The target is the Bacteriocin-protection, YdeI or OmpD-Associated protein from Chitinophagaceae, or possibly one domain of it.

Target sequence: MIAFSALIDKFGQMGEKTGWTYVLVPQEIAQQIKPDTRKSFRVKGKLNSVTINSVALMPMGGGDFILVLNANMRKQLKQPVGSTISLQLEEDTRPLTLPEDLLECLEDEPLAKANFFALPPSHRQYYGRWIEETKTETTRTKRIAQTITALAKNQDYGAMIRENKKQA

Starting binder sequence: MSFEELVEEMLKELRKAKSMKEAFKVSNKYVKKMMKEFGEDERYYDIAFDMMIEEVPFTDEEFLEGIEESENQ

Co-folded model of the target and the binder:
Amino acid sequence: MIAFSALIDKFGQMGEKTGWTYVLVPQEIAQQIKPDTRKSFRVKGKLNSVTINSVALMPMGGGDFILVLNANMRKQLKQPVGSTISLQLEEDTRPLTLPEDLLECLEDEPLAKANFFALPPSHRQYYGRWIEETKTETTRTKRIAQTITALAKNQDYGAMIRENKKQA
Amino acid sequence: MSFEELVEEMLKELRKAKSMKEAFKVSNKYVKKMMKEFGEDERYYDIAFDMMIEEVPFTDEEFLEGIEESENQ
């Protein structure tokens, strides 16, 4: 795990005010975390006291990387642009995993399961992220149910028409 | 083009999106550009998703409709 300090900076240096912020990971620090890398890679660790997992470091050009701060990180950090924060990072080599409770629910819904795993990787990640961003178990459970319902009905137009005829 | 410049362009387009279908298309477009420029990594979809949900207000129904419609290309 590599420890260093960095300044919180903002996107929109060309006069745009985006509200988005990042911290710079200098080339020499990134090389200590993952030697000989020029492509994005994932990290885990801490930003001050905030634990992070599976966060991508993105190349900025010239060998430097950036860590983008999303709304959840900004809310937990509570540090303005221009603040210095402490980072403790190491490479996160764990494979991406879908929410375990979604996977358990899919086991009981064969059609939704088949349709979910037939999705492009992007769309599986979008559903997974949508479920993971929730703050309460009630909202999380609702989104899992909505996902399963949508996938159970999302075969094609012909299947939907046949299903409606059976109910009539 | 730098990652910062791609992010700034994506945010401008997201703010103009009039539906979740458009928002997903913008996100996928810029993720493809990031992957071409900086290498394959599915975490670009996570960054694009975080920006999309923060920048484009939507209901659960709008999310589901948009993601289903974007599956067609």
């Amino acid at each position: 795990m590599i420890a260093f300090s960095a300044l919180i900076d903002k996107f929109g240096q060309m006069g745009e005010k985006t509200g988005w912020t990042y911290v710079l990971v200098p080339q020499e620090i990134a090389q200590q975390i993952k030697p000989d890398t020029r492509k994005s890679f994932r990290v885990k660790g801490k930003l001050n006291s905030v634990t992070i997992n599976s966060v991508a470091l993105m190349p900025m050009g010239g060998g430097d990387f950036i860590l983008v701060l999303n709304a959840n990180m900004r809310k937990q950090l509570k540090q303005p642009v221009g603040s210095t924060i402490s980072l403790q990072l190491e490479e996160d080599t764990r494979p991406l995993t879908l929410p375990e409770d979604l996977l358990e629910c899919l086991e009981d819904e064969p059609l939704a399961k088949a349709n979910f795993f037939a999705l492009p990787p992007s769309h599986r990640q979008y559903y997974g992220r949508w479920i993971e961003e929730t703050k309460t178990e009630t909202t999380r459970t609702k989104r899992i149910a909505q996902t399963i319902t949508a996938l159970a009905k999302n075969q094609d137009y012909g299947a939907m028409i046949r299903e409606n005829k059976k109910q009539a | 083009m730098s990652f910062e410049e791609l992010v700034e362009e994506m945010l401008k387009e997201l703010r103009k999106a009039k539906s979740m279908k458009e928002a997903f298309k913008v996100s996928n477009k810029y993720v493809k550009k990031m992957m071409k420029e900086f290498g394959e990594d599915e975490r670009y979809y996570d960054i694009a998703f975080d920006m999309m949900i923060e920048e484009v207000p939507f209901t659960d129904e709008e999310f589901l409709e948009g993601i289903e419609e974007s599956e067609n290309q």

All structures and effects described here were computed, and none has been confirmed by experiment.

The first variant, R15E with E54V, was predicted to be highly detrimental to binding relative to the running best, at that point the starting design. Binder R15 had hydrogen-bonded to the backbone of target T18, while binder E54 lay against target W20 and formed a salt bridge with R74. Valine cannot make that bridge, and glutamate cannot replace arginine as a hydrogen-bond donor. Either loss could have mattered, but the variant could not be placed reliably on the target.

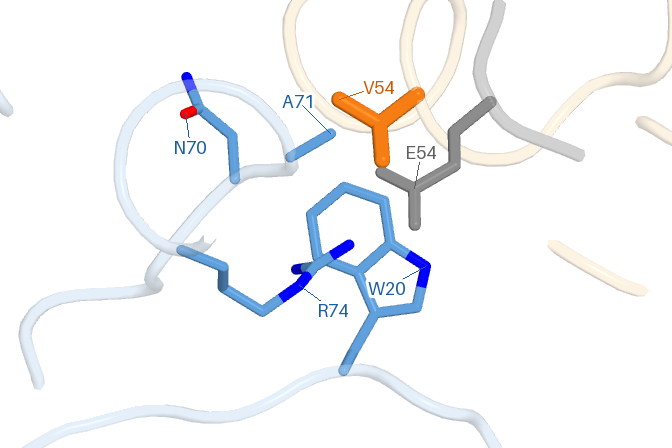
E54V near target W20, A71 and R74, with the variant laid onto the earlier pose, the old side chain gray, the new one orange and target residues blue. Each close-up shows one of several predicted models, with close polar atoms joined by dashes; the description keeps to bonds found in a majority of the models.

In comparison to the running best, the binder carrying R43L and I67L showed a predicted gain in affinity. R43, in the binder's third helix, had sat close to the like charge of target R42. Leucine kept contact with R42 and A56 and added S40 and F41, plausibly relieving repulsion while still covering the strand surface. In the fourth helix, L67 met the same target H123, Y126 and Y127 as isoleucine had. Both edits were carried forward.

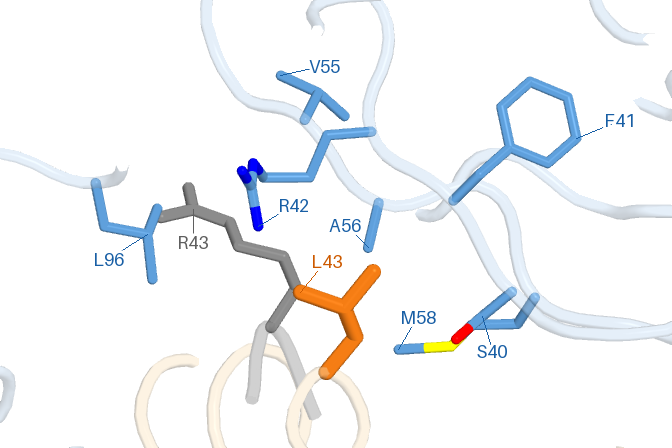
R43L beside target S40, F41, R42 and A56.

Next came I47L with E68K, and this binder was predicted to bind more strongly than the running best. Binder L47 retained the hydrophobic contacts with target M58 and V68. Binder E68 had rested against target Y157, whereas lysine only grazed Y127 and A150. These contacts offered no clear explanation for the gain. Both edits were kept.

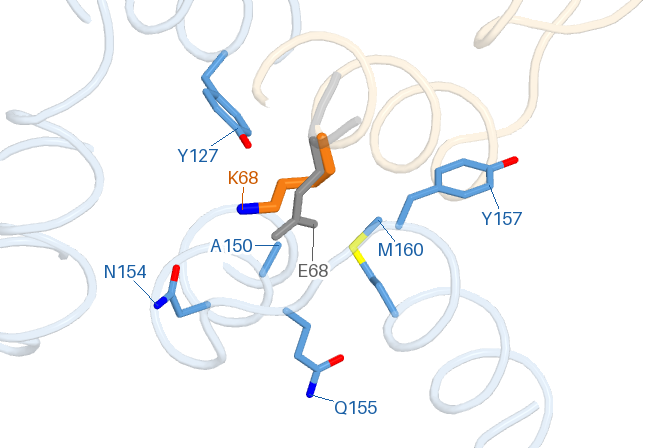
E68K among target Y127, A150 and Y157.

The D50G and E71I substitutions reduced predicted affinity. Binder D50 had hydrogen-bonded to target N70 and paired with R129; glycine did neither, and it also tends to destabilize a helix. Near the binder's C-terminus, I71 stayed against target L119 and H123 but lacked the glutamate's hydrogen bond to Y127. Losing D50 seemed the likelier cause, though it was not tested alone.

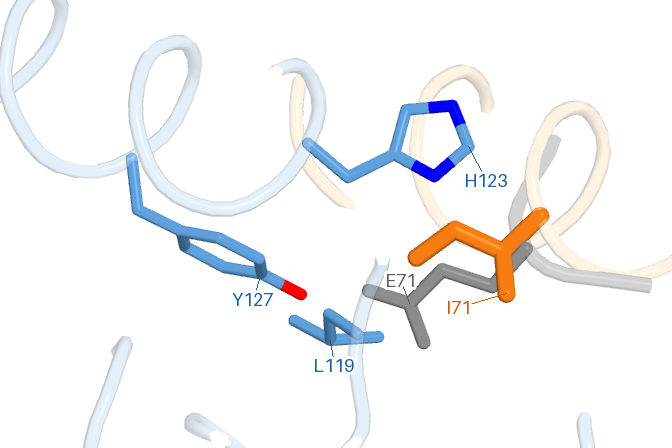
E71I with target L119, H123 and Y127.

After D46E and D60P, the modelled binder held the target more loosely than the running best did. Binder E46 kept the salt bridge to target R129 and added one to R42, but the backbone hydrogen bond with R129 disappeared. In the fourth helix, binder D60 had paired with target K142 and R143 and touched W130 and Q146, while proline met only W130. Removing an acid from beside that basic patch may have outweighed the new bridge.

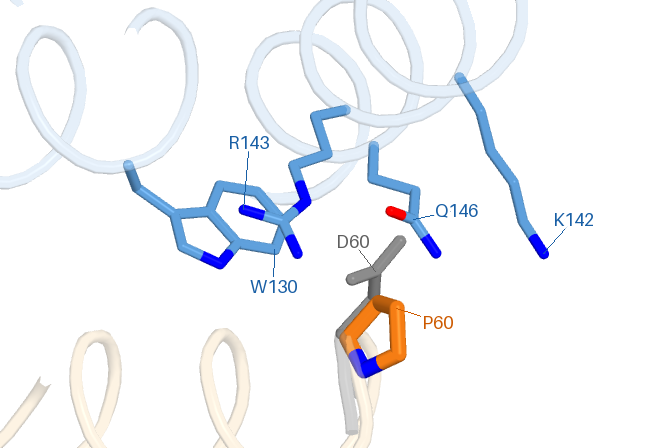
D60P near target W130, K142, R143 and Q146.

Benchmarked against the running best, the variant with D46E and M51K ranked far lower for predicted binding. No dependable complex emerged. Binder M51 had lain against target W20, and lysine would bring a charge into that hydrophobic contact. Since D46E had been compatible with a bound pose in the previous variant, M51K was the stronger suspect.

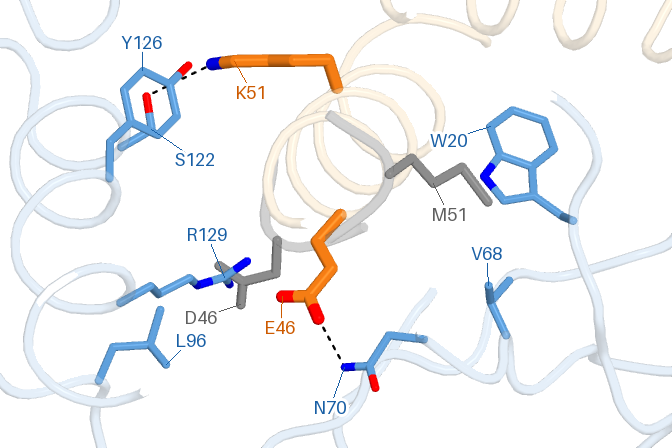
D46E and M51K with target residues including W20, N70 and R129.

L64F with E69L was likely detrimental to binding, judging by the prediction against the running best. Binder F64 kept the leucine's contacts with target Y127, W130 and Q146 and extended to T147 and A150. Binder position 69 made no consistent contact with either side chain. The wider contact did not explain the decline, although the ring may have fitted awkwardly or the new leucine may have been poorly suited to an exposed position.

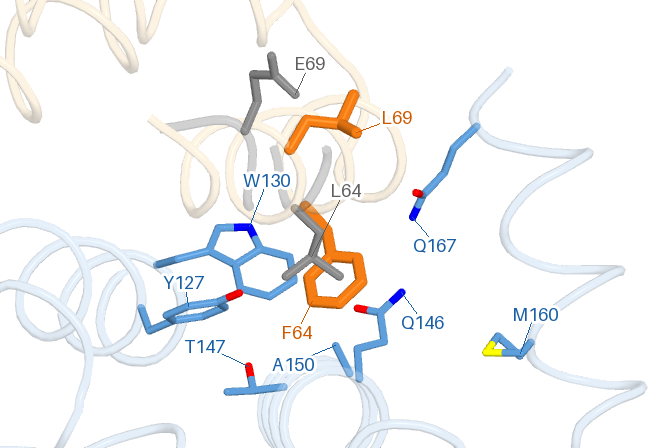
L64F and E69L with target residues including Y127, W130, T147 and A150.

Compared with the running best, the binder carrying F63D and S70T showed a large loss of predicted affinity. Binder F63 had rested on target W130, and binder S70 had hydrogen-bonded to target H123. Neither replacement engaged the target consistently, and the binder shifted, losing the contact between its L64 and target Y127 as well. A small, charged aspartate was probably a poor substitute for a ring beside tryptophan, though S70T may have contributed.

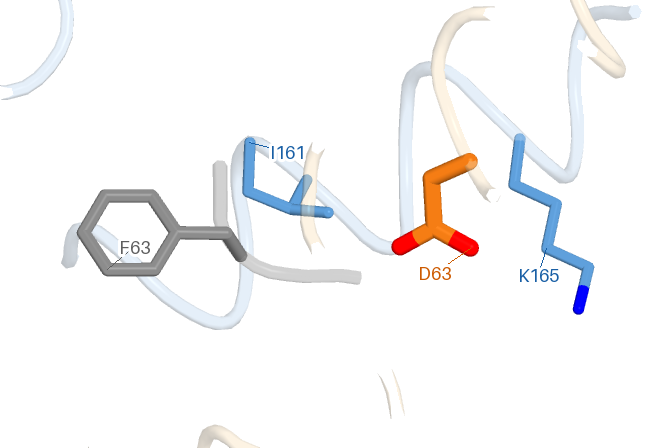
F63D with target I161 and K165, the old binder laid onto the new pose.

E54L and E71D were evaluated together, and this binder was predicted to bind far more weakly than the running best. Its position on the target was left uncertain. Leucine could preserve neither binder E54's salt bridge to target R74 nor its hydrogen bond to the A71 backbone. Aspartate also shortened the binder side chain that had reached target Y127. The resemblance to the E54V variant suggested that position 54 needed its carboxylate.

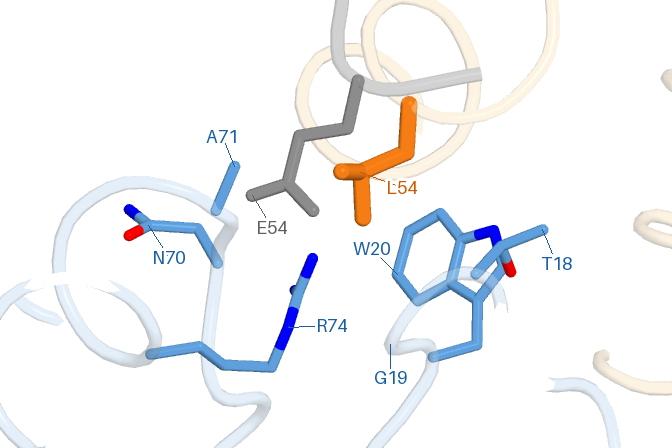
E54L beside target W20, A71 and R74.

The E4K and D41H substitutions enhanced predicted affinity. In the binder's first helix, K4 stayed against target F11 and exchanged a hydrogen bond to Y22 for side-chain packing, which suits lysine's long aliphatic stem. In the loop before the third helix, binder H41 lay against target K39 and S40 and hydrogen-bonded to the S40 backbone, where aspartate had engaged only S40. Either edit could have supplied the gain, and both were carried forward.

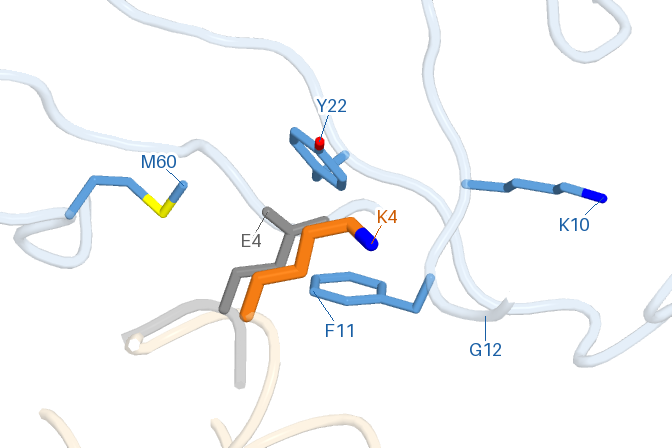
E4K beside target K10, F11 and Y22.

After F38Y and E71A, the binder was expected to hold the target about as tightly as the running best did. Binder Y38 met target P59 just as phenylalanine had. Binder A71 still touched target H123 but gave up L119 and the hydrogen bond to Y127. Unless the tyrosine compensated, those glutamate contacts were worth little. Neither edit was retained.

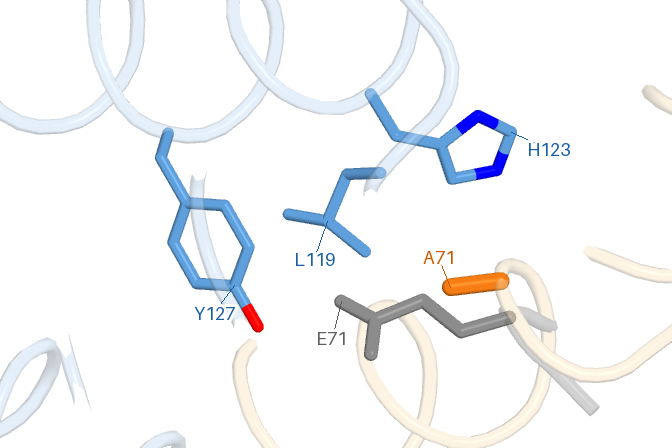
E71A with target L119, H123 and Y127.

Set against the running best, the D46A and L64Q variant ranked far lower for predicted binding. Binder A46 still touched target R129, but without the salt bridge or backbone hydrogen bond. Binder Q64 kept target W130 and Q146 while losing Y127 and A150. The variant had thus removed a charge pair and put a polar amide into a largely hydrophobic site, and either could have been costly.

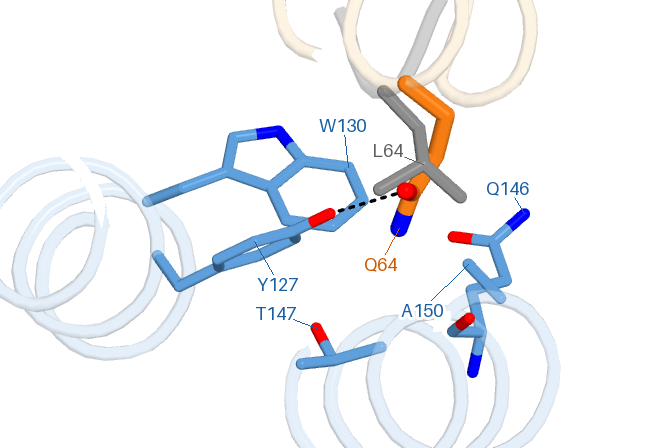
L64Q among target Y127, W130, Q146 and A150.

Relative to the running best, L11E with K21H was predicted to be strongly detrimental to binding. Binder L11 had nestled against target T18 and W20. In a shifted pose, the glutamate instead hydrogen-bonded to the backbone of target M14, and binder R15 lost its hold on T18. Binder position 21 had no lasting contact before or after, so the likelier cause was a charge replacing the leucine beside W20.

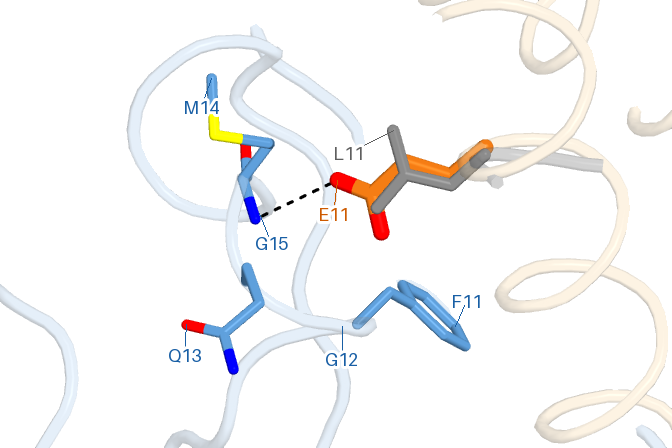
L11E near target F11 through G15, with the old binder laid onto the new pose.

In comparison to the running best, the binder carrying F3L and E54Y showed a steep drop in predicted affinity. Binder F3 had covered target M58, M60 and I66; as the pose moved, leucine met F11 and M60 instead. Binder Y54 lay by target K17 and T18, having lost W20, A71 and R74. Every replacement of E54 had now accompanied a large loss, although always alongside another edit.

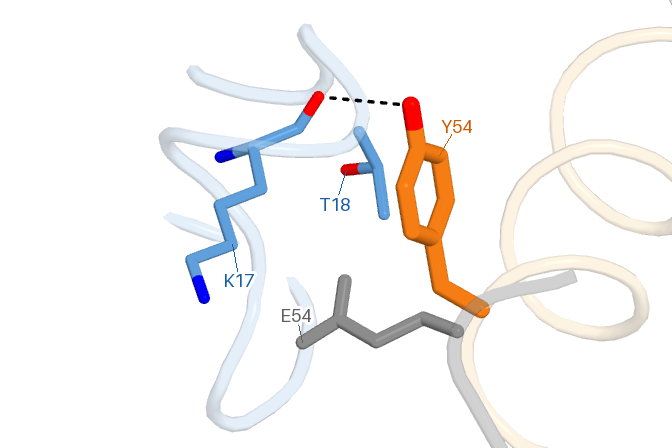
E54Y near target K17 and T18, with the old binder laid onto the new pose.

The next variant combined Y45F and A48L, and it was predicted to bind much more weakly than the running best. Binder F45 kept target S122 and Y126 and added Q125 and R129. Binder A48 had only brushed target Y126, and leucine made no persistent contact. Farther away, binder R15 and H41 lost their hydrogen bonds to the target backbone. The larger leucine may have disturbed the packing of the binder's helices, but the local contacts did not account for so large a loss.

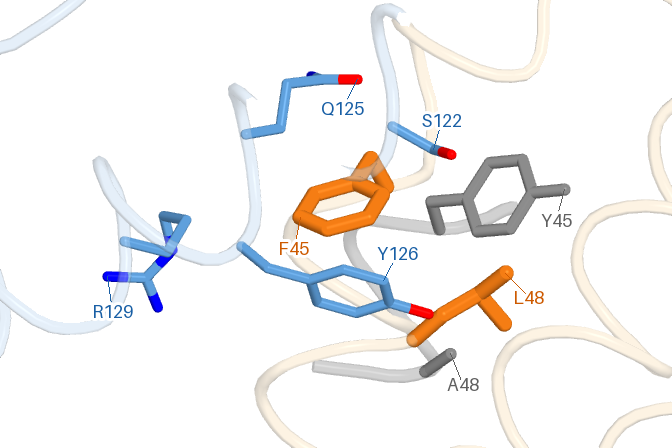
Y45F and A48L beside target S122, Q125, Y126 and R129.

The L67F and E71D substitutions lowered predicted affinity. Binder F67 touched target H123 as well as Y126 and Y127, but binder D71 fell out of contact and binder S70 lost its hydrogen bond to H123. Because the E71A variant had been tolerated, the bulkier ring may have been responsible, nudging the end of the helix, though an effect of aspartate could not be excluded.

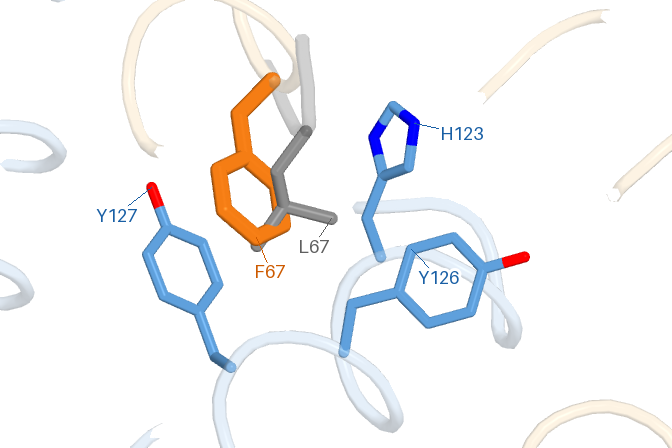
L67F against target H123, Y126 and Y127.

The best design overall therefore carried E4K, D41H, R43L, I47L, L67 in place of isoleucine (I67L) and E68K. It ranked far above the start for predicted binding, and its interface was modelled with confidence.

Final binder sequence: MSFKELVEEMLKELRKAKSMKEAFKVSNKYVKKMMKEFGEHELYYDLAFDMMIEEVPFTDEEFLEGLKESENQ

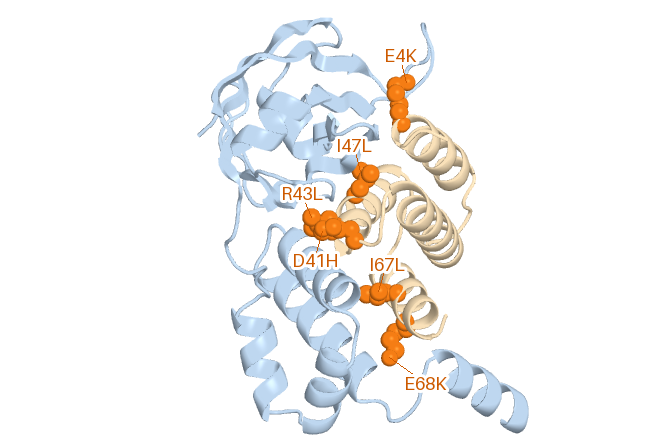
The final complex, with the target pale blue, the binder pale orange and side chains that differ from the start as orange spheres.

Since the edits came in pairs, the preferences at single positions remain inferences. On the target's strands, the predictions favor hydrophobic binder side chains: L11 and M51 against W20, F3 and L47 around M58, and an uncharged L43 beside R42. On the target's helices, they favor binder Y45, F49, F63, L64 and L67 covering the aromatic patch of Y126, Y127 and W130, with leucine preferred to phenylalanine at 64 and 67.

Around these hydrophobic contacts, the predictions favor acids facing the target's arginines: binder E54 at R74, D46 and D50 at R129, and D60 at R143. Binder R15 and H41 supply hydrogen bonds to the target backbone, while positions 38 and 71 appear more forgiving. The predictions argue against removing those acids, putting charged or polar groups at binder positions 11, 51, 63 or 64, and adding bulk at 48.